Biochemist: The target is a bacterial carbonic anhydrase or acetyltransferase of the isoleucine patch superfamily: MIIKYIDYEPDIHESCYISETAQIIGRVKLKENANIWFGSVLRGDESYIEVGRNTNIQDNAVVHINKDMPTIIGESCTIGHSAIVHACTVGNNVLIGMGAIILDGAVIEDNVIIGAGALVPPGKTIPKNSLAVGSPCKIVRKLTEEEVKGLEESAKHYVKSSKEYKVK

The starting design is an 81-residue minibinder: GAERRRLIQEIHRQASEVYSLYARLNEDEIPDELQEMFEEFYKLVMEFEATTDLEEMRPLYEKLRGMYPRLKAEFEAIARQ

This is the structural model for those sequences.
Amino acid sequence: MIIKYIDYEPDIHESCYISETAQIIGRVKLKENANIWFGSVLRGDESYIEVGRNTNIQDNAVVHINKDMPTIIGESCTIGHSAIVHACTVGNNVLIGMGAIILDGAVIEDNVIIGAGALVPPGKTIPKNSLAVGSPCKIVRKLTEEEVKGLEESAKHYVKSSKEYKVK
Amino acid sequence: GAERRRLIQEIHRQASEVYSLYARLNEDEIPDELQEMFEEFYKLVMEFEATTDLEEMRPLYEKLRGMYPRLKAEFEAIARQ
């Protein structure tokens, strides 16, 4: 469902895949090849959401904002099943693992993996090229070049997969 | 449908638990062999998260399910030291 909020309606690039059960409300911008999967909720009511090109938002993930605190998600990111991305900034080529929770004011820099079930507390910065896991999360090491490439390949895989689901 | 969703929920639970246990340990407390097993588990979870195809998910699920009990037990044992 694509839903207006007051005078705001989602700005969705024509190349995007939006599943029938996804809910996209208000101040939401989806760039080229963004793909939004089943049961996910992107709600930009009191602030805005931006989703970069080639980013996937998987089943039952929730992206929301706070008053005057937007959520910005960069390019080629993977937002895992049932993840919560709330009023924070996520860079490029980031994996937010299944069921991870990213809270208000957090900053996830480029080329980061947040492990499944991790909690990134309010205001925390996860520096580029990090692997962070746990609740609350701990930065446990740097990513290898192969891992960084693997994130990009995974995002491409989801774009390709989404085209199989896109029905005209 | 239901099978795909069930596999995801189970791996999410197992991975979340293993990662939380791992995050609480100091690097020097973890034997090299166990560290390698954790890295393999983590790699397989990443592969599992990257696929939308149930046929690809099933063999990954079986491997992860097989590794989970040992990782949990060994990390818990270290944590009790």

Where do they meet?

Structural biologist: Two binder helices lie across target loops and strands. On helix 1, I11 and H12 cover the target's M98, while Y19, Y22 and A23 lie over its A116, V133 and V140 region. On helix 2, Y42 and M46 meet the target's hydrophobic L95, I113 and L131 patch, and F48 and E49 flank its M98. Every structure and binding outcome here is computed, not measured. Each variant is built on the best design so far, the template, and compared with it.

Biochemist: If the binder carried A23T/E39F, would binding get stronger?

Structural biologist: No, it is predicted to weaken greatly. In the template, A23 rests against the target's V133, and E39 forms a salt bridge with its R141. Phenylalanine cannot make that bridge, and threonine may crowd the alanine's site, but the variant has no reliable pose to confirm either explanation.

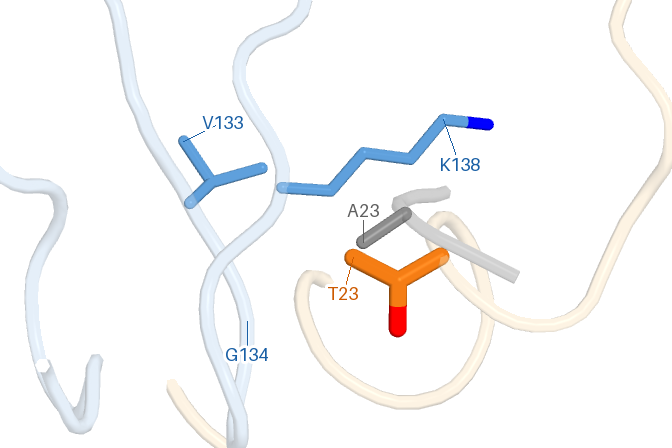
A23T is shown beside target V133, G134 and K138, with the old side chain gray, the new one orange and target residues blue. The close-ups each come from a single predicted structure, whose polar contacts are dashed; the text follows the consensus of the predictions, so the two can differ.

Biochemist: Is the S16L/E49Y variant a poorer binder than the template?

Structural biologist: Yes, it is modelled as poorer. The binder's S16 only grazes the target, whereas E49 hydrogen-bonds to the backbone of target M98. Tyrosine might fit badly there, though the variant's placement is too uncertain to tell.

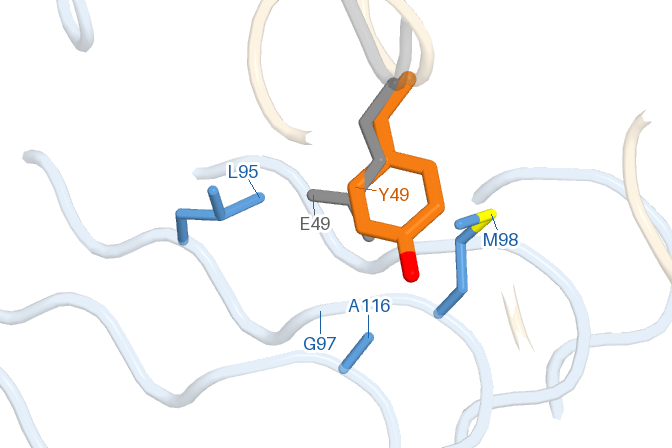
E49Y is laid onto the earlier design's pose, near target L95, G97 and M98.

Biochemist: What would you expect from L25F/E39Y?

Structural biologist: Expect much weaker binding. The binder's loop residue L25 bonds through its backbone to target K138, and E39 again gives up the charge that pairs with target R141. The variant cannot be placed reliably, so blaming the lost charge is only an inference.

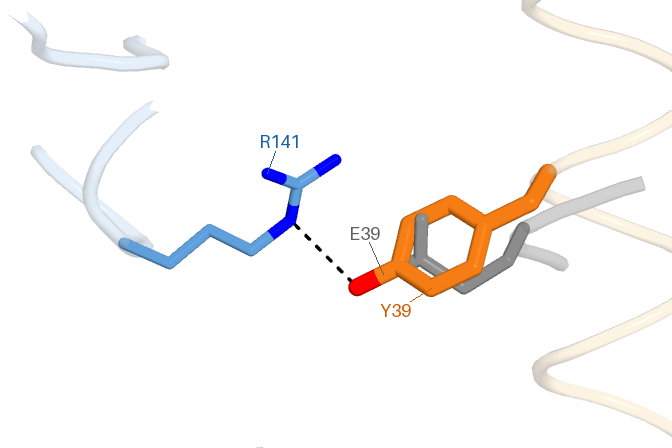
E39Y is shown beside target R141.

Biochemist: Is binding diminished in the I11V/H12I variant?

Structural biologist: No, predicted binding is greatly enhanced, and this becomes the template. Like their predecessors, V11 touches target M98 and I12 covers M98 and G99. Isoleucine plausibly suits that nonpolar surface better than polar histidine, though neither swap is isolated. The binder's S16 and S20 also gain hydrogen bonds to the target backbone at G117 and S135, while its L25 loses the bond to target K138.

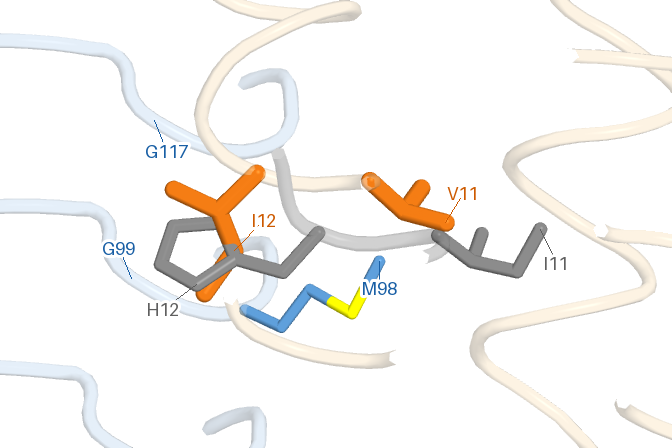
I11V/H12I is shown with target M98, G99 and G117.

Biochemist: Could you say whether S20H/F48N is favourable?

Structural biologist: No, it is computed to be unfavourable. The binder's H20 keeps serine's bond to target S135, but N48 hardly reaches target M98, which phenylalanine covered. Lost hydrophobic packing is a likely cost, and the binder's S16 also loses its hydrogen bond.

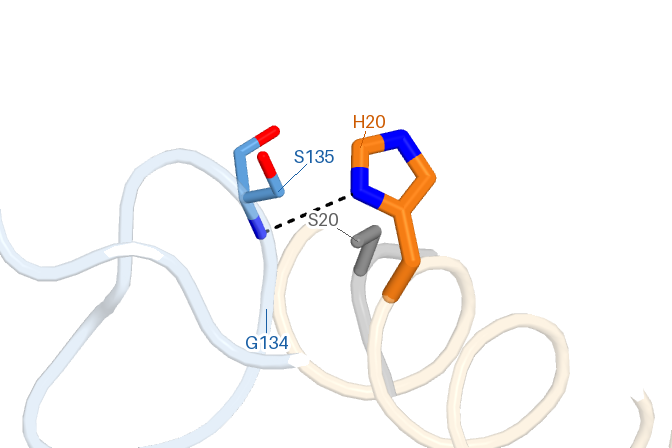
S20H is shown beside target G134 and S135.

Biochemist: Would I12L/S20Y make binding stronger?

Structural biologist: No, it is predicted to weaken instead. The binder's L12 keeps isoleucine's contacts and adds target A116, but Y20 merely brushes the target's G134 and S135. Both backbone bonds made by the template's serines disappear, which may outweigh the added packing.

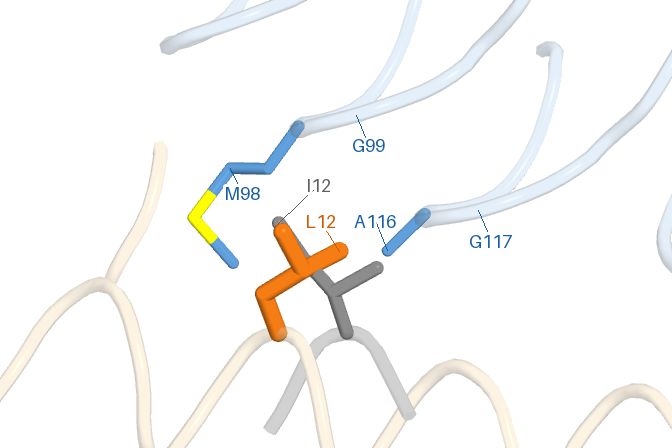
I12L is shown with target M98, G99 and A116.

Biochemist: Is V11L/Y19H a poorer binder than the template?

Structural biologist: Yes, poorer in the predictions. The binder's L11 still meets target M98. H19 retains target V133 but trades tyrosine's packing against G115 and A116 for a hydrogen bond to the A116 backbone. These contacts do not settle which swap hurts.

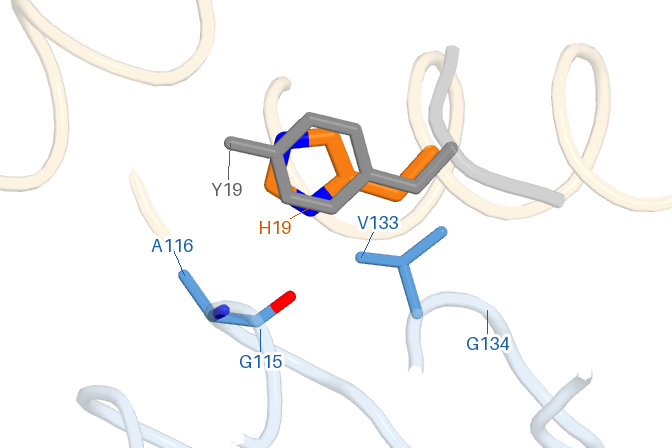
Y19H is shown with target G115, A116 and V133.

Biochemist: What should I expect with A23K/Y42Q?

Structural biologist: Expect far weaker binding. The binder's K23 reaches more of the target than alanine does, including the P136 backbone. Q42 bonds to target R141 but gives up tyrosine's contacts with L131 and E147. Binder S16 and S20 lose their hydrogen bonds too, suggesting that helix 1 sits less well.

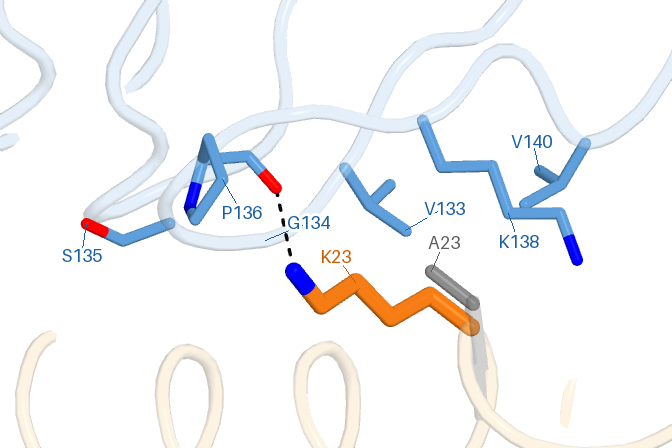
A23K is shown with target V133, G134, P136 and K138.

Biochemist: Does I12V/E49D diminish binding?

Structural biologist: Yes, modelled binding is diminished. Both shorter side chains keep their contacts around target M98, while the binder's E39 loses its salt bridge to target R141. A looser fit is possible, but the local contacts offer no clear explanation.

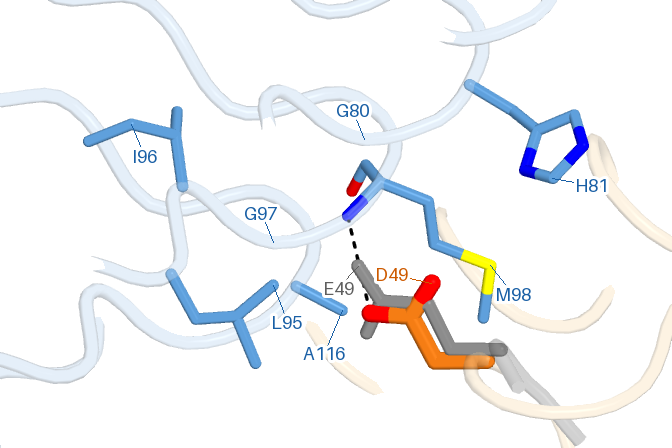
E49D is shown with target L95, G97 and M98.

Biochemist: Is Y19N/E49H a favourable change?

Structural biologist: It is predicted to be neutral, so the template stays. The binder's N19 exchanges packing against target G115 and A116 for a bond to the A116 backbone. H49 keeps glutamate's bond to target M98 and adds contacts with L95 and G97, while binder S16 and S20 lose their bonds. Gains and losses may cancel.

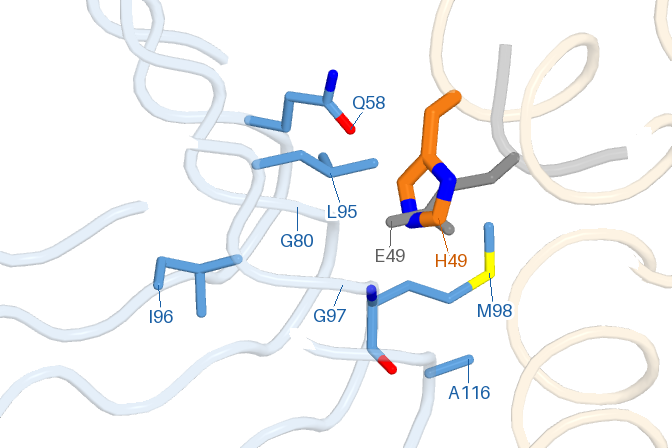
E49H is shown with target Q58, L95, G97 and M98.

Biochemist: If the binder carried Y19F/E49M, would it bind more strongly?

Structural biologist: No, computed binding weakens. The binder's F19 preserves tyrosine's packing. M49 covers target L95, G97 and M98 much as histidine does, and the serine bonds are again lost. Unlike histidine, however, methionine makes no hydrogen bond to the target's M98 backbone, which may account for the difference.

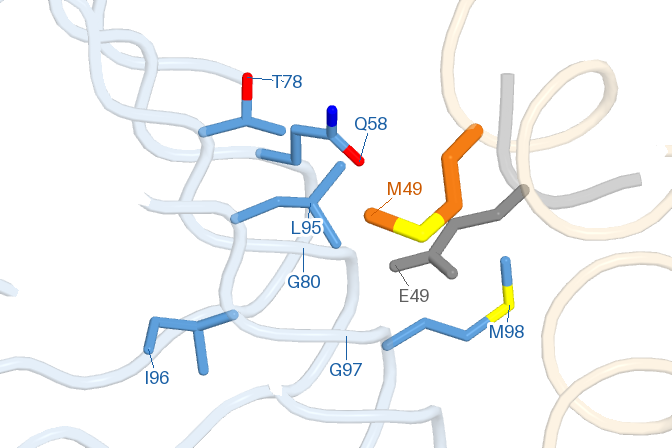
E49M is shown with target Q58, L95, G97 and M98.

Biochemist: Is the A15K/Y22H variant poorer than the template?

Structural biologist: Yes, it is predicted to be far poorer. The template's A15 lightly touches target A116, and Y22 leans on target V140. Lysine may lack room, and histidine offers less hydrophobic surface, but without a dependable pose both ideas are conjecture.

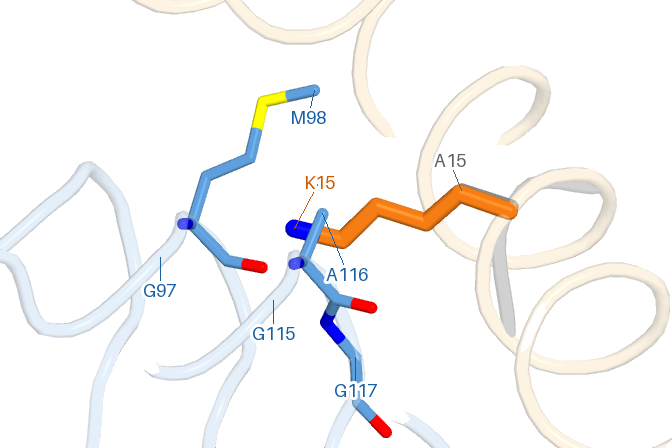
A15K is laid onto the earlier design's pose, near target M98, G115 and A116.

Biochemist: What would you expect if I12K/A50I were applied?

Structural biologist: Expect weaker binding. The binder's K12 still lies against target M98 and G99, but brings a charge to a surface that probably prefers hydrocarbon. I50 meets target S154, where alanine only skims Y158, and binder S16 loses its hold on target G117.

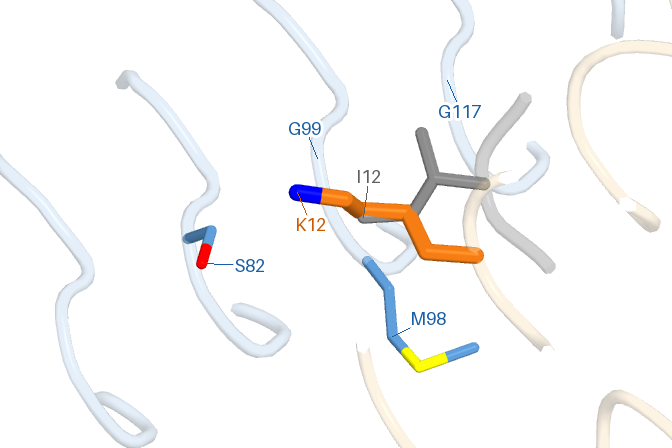
I12K is shown with target S82, M98 and G99.

Biochemist: Is binding diminished with A23W/A50Y?

Structural biologist: Yes, sharply, according to the predictions. The binder's W23 keeps target K138 and adds V133, while Y50 reaches target L95 and S154. Added contacts do not explain the drop, though large rings may be hard to accommodate in place of alanines.

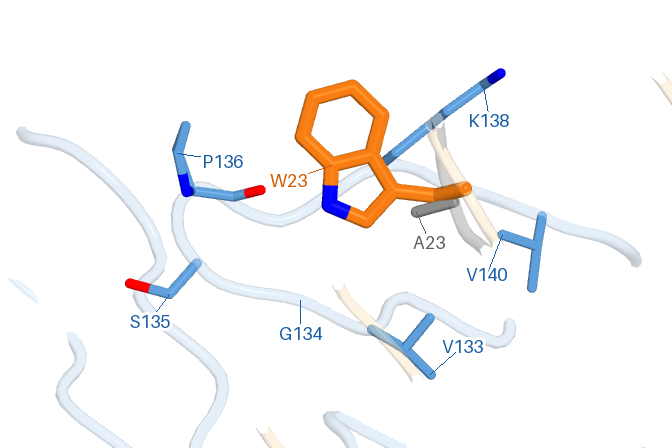
A23W is shown with target V133, P136 and K138.

Biochemist: Would you call S16M/Y22R favourable?

Structural biologist: No, it is modelled as unfavourable. The binder's M16 touches target G117 but loses serine's hydrogen bond there. R22 still meets target V140, now setting a charged side chain against a hydrophobic one. Either swap could be responsible.

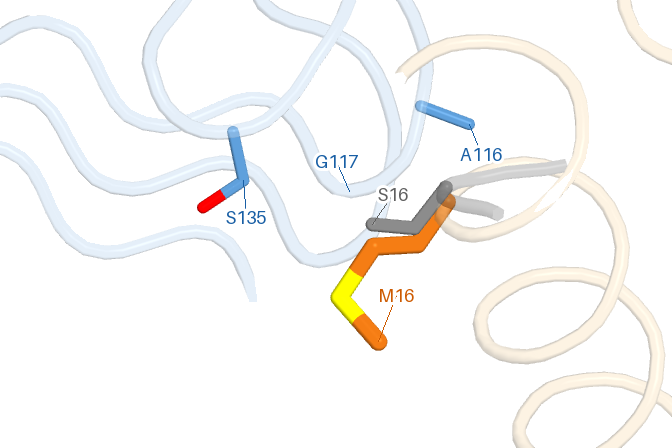
S16M is shown with target A116, G117 and S135.

Biochemist: Would binding get stronger with S16R/S20T?

Structural biologist: Yes, it is predicted to strengthen, and this becomes the template. The binder's R16 keeps the bond to the target's G117 backbone and extends its packing to S135. T20 preserves the bond to the target's S135 backbone while adding a methyl group. The pair seems to add surface without sacrificing either bond.

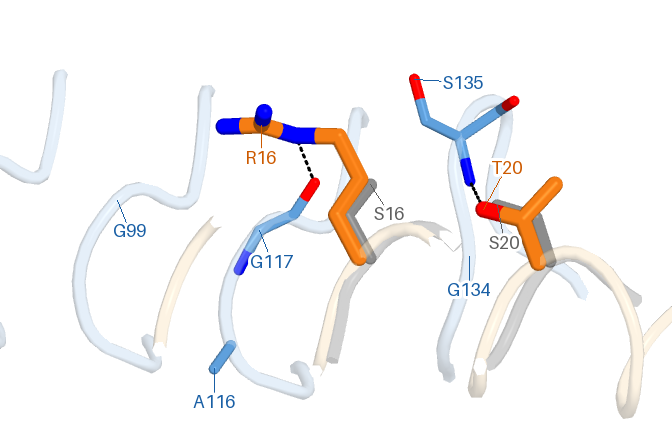
S16R/S20T is shown with target G117, G134 and S135.

Biochemist: Is F38W/Y42F a poorer binder than this template?

Structural biologist: No, it is computed to be equivalent, and the template stays. The binder's F38 has no consistent contact, and W38 only grazes target L131. F42 keeps target L131 and gains I113 but loses tyrosine's bond to E147, suggesting that the ring matters more than its hydroxyl.

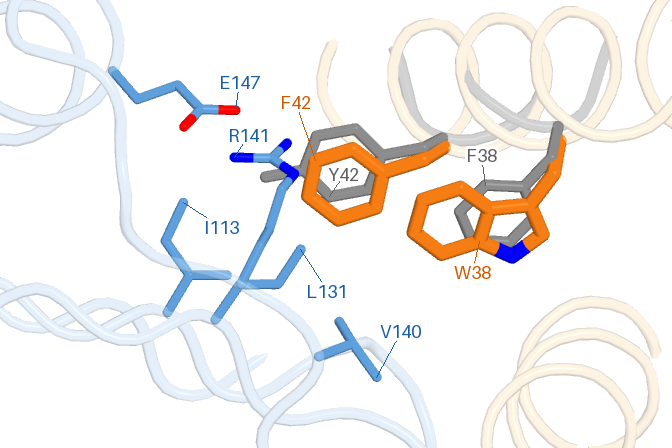
F38W/Y42F is shown with target I113, L131 and E147.

Biochemist: Which design comes out best overall?

Structural biologist: The one carrying I11V/H12I/S16R/S20T, with a confidently modelled interface and far better predicted binding than the start: GAERRRLIQEVIRQAREVYTLYARLNEDEIPDELQEMFEEFYKLVMEFEATTDLEEMRPLYEKLRGMYPRLKAEFEAIARQ

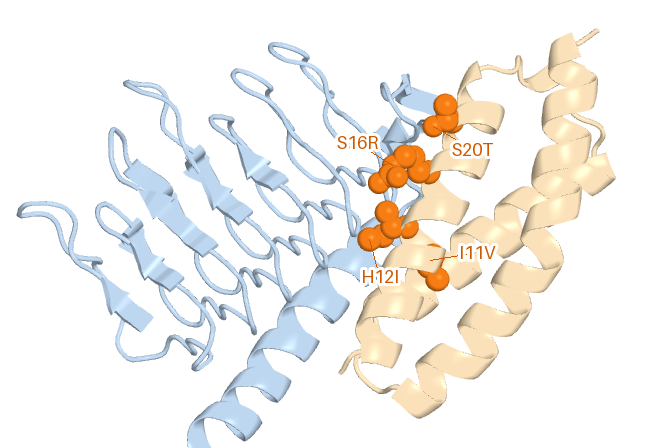
The final complex has the target in pale blue and the binder in pale orange, with side chains that differ from the start as orange spheres.

Biochemist: What does this target want from a binder?

Structural biologist: The predictions favour nonpolar cover for the target's M98, supplied by binder V11, I12 and F48. They also favour hydrogen bonds to the target backbone at G117, S135 and M98, from binder R16, a small hydroxyl residue at 20, and E49, where histidine may also serve.

Binder Y19, Y22, M46 and an aromatic residue at 42 cover the target's V133, V140, L95 and L131, respectively. Binder R4, I8 and Q9 add a salt bridge to target D59, packing against H81 and a hydrogen bond to S82.

The predictions disfavour enlarging the binder's alanines at 15, 23 and 50, putting charge at 12 or 22, placing rings at 20, or making 16 or 49 nonpolar. Aromatics at 39 also fare badly, although the E39 salt bridge is not among the final contacts. Because the swaps come in pairs, each of these preferences is an inference. Overall, added contact seems to pay when the hydrophobic packing and the bonds to the target backbone survive together.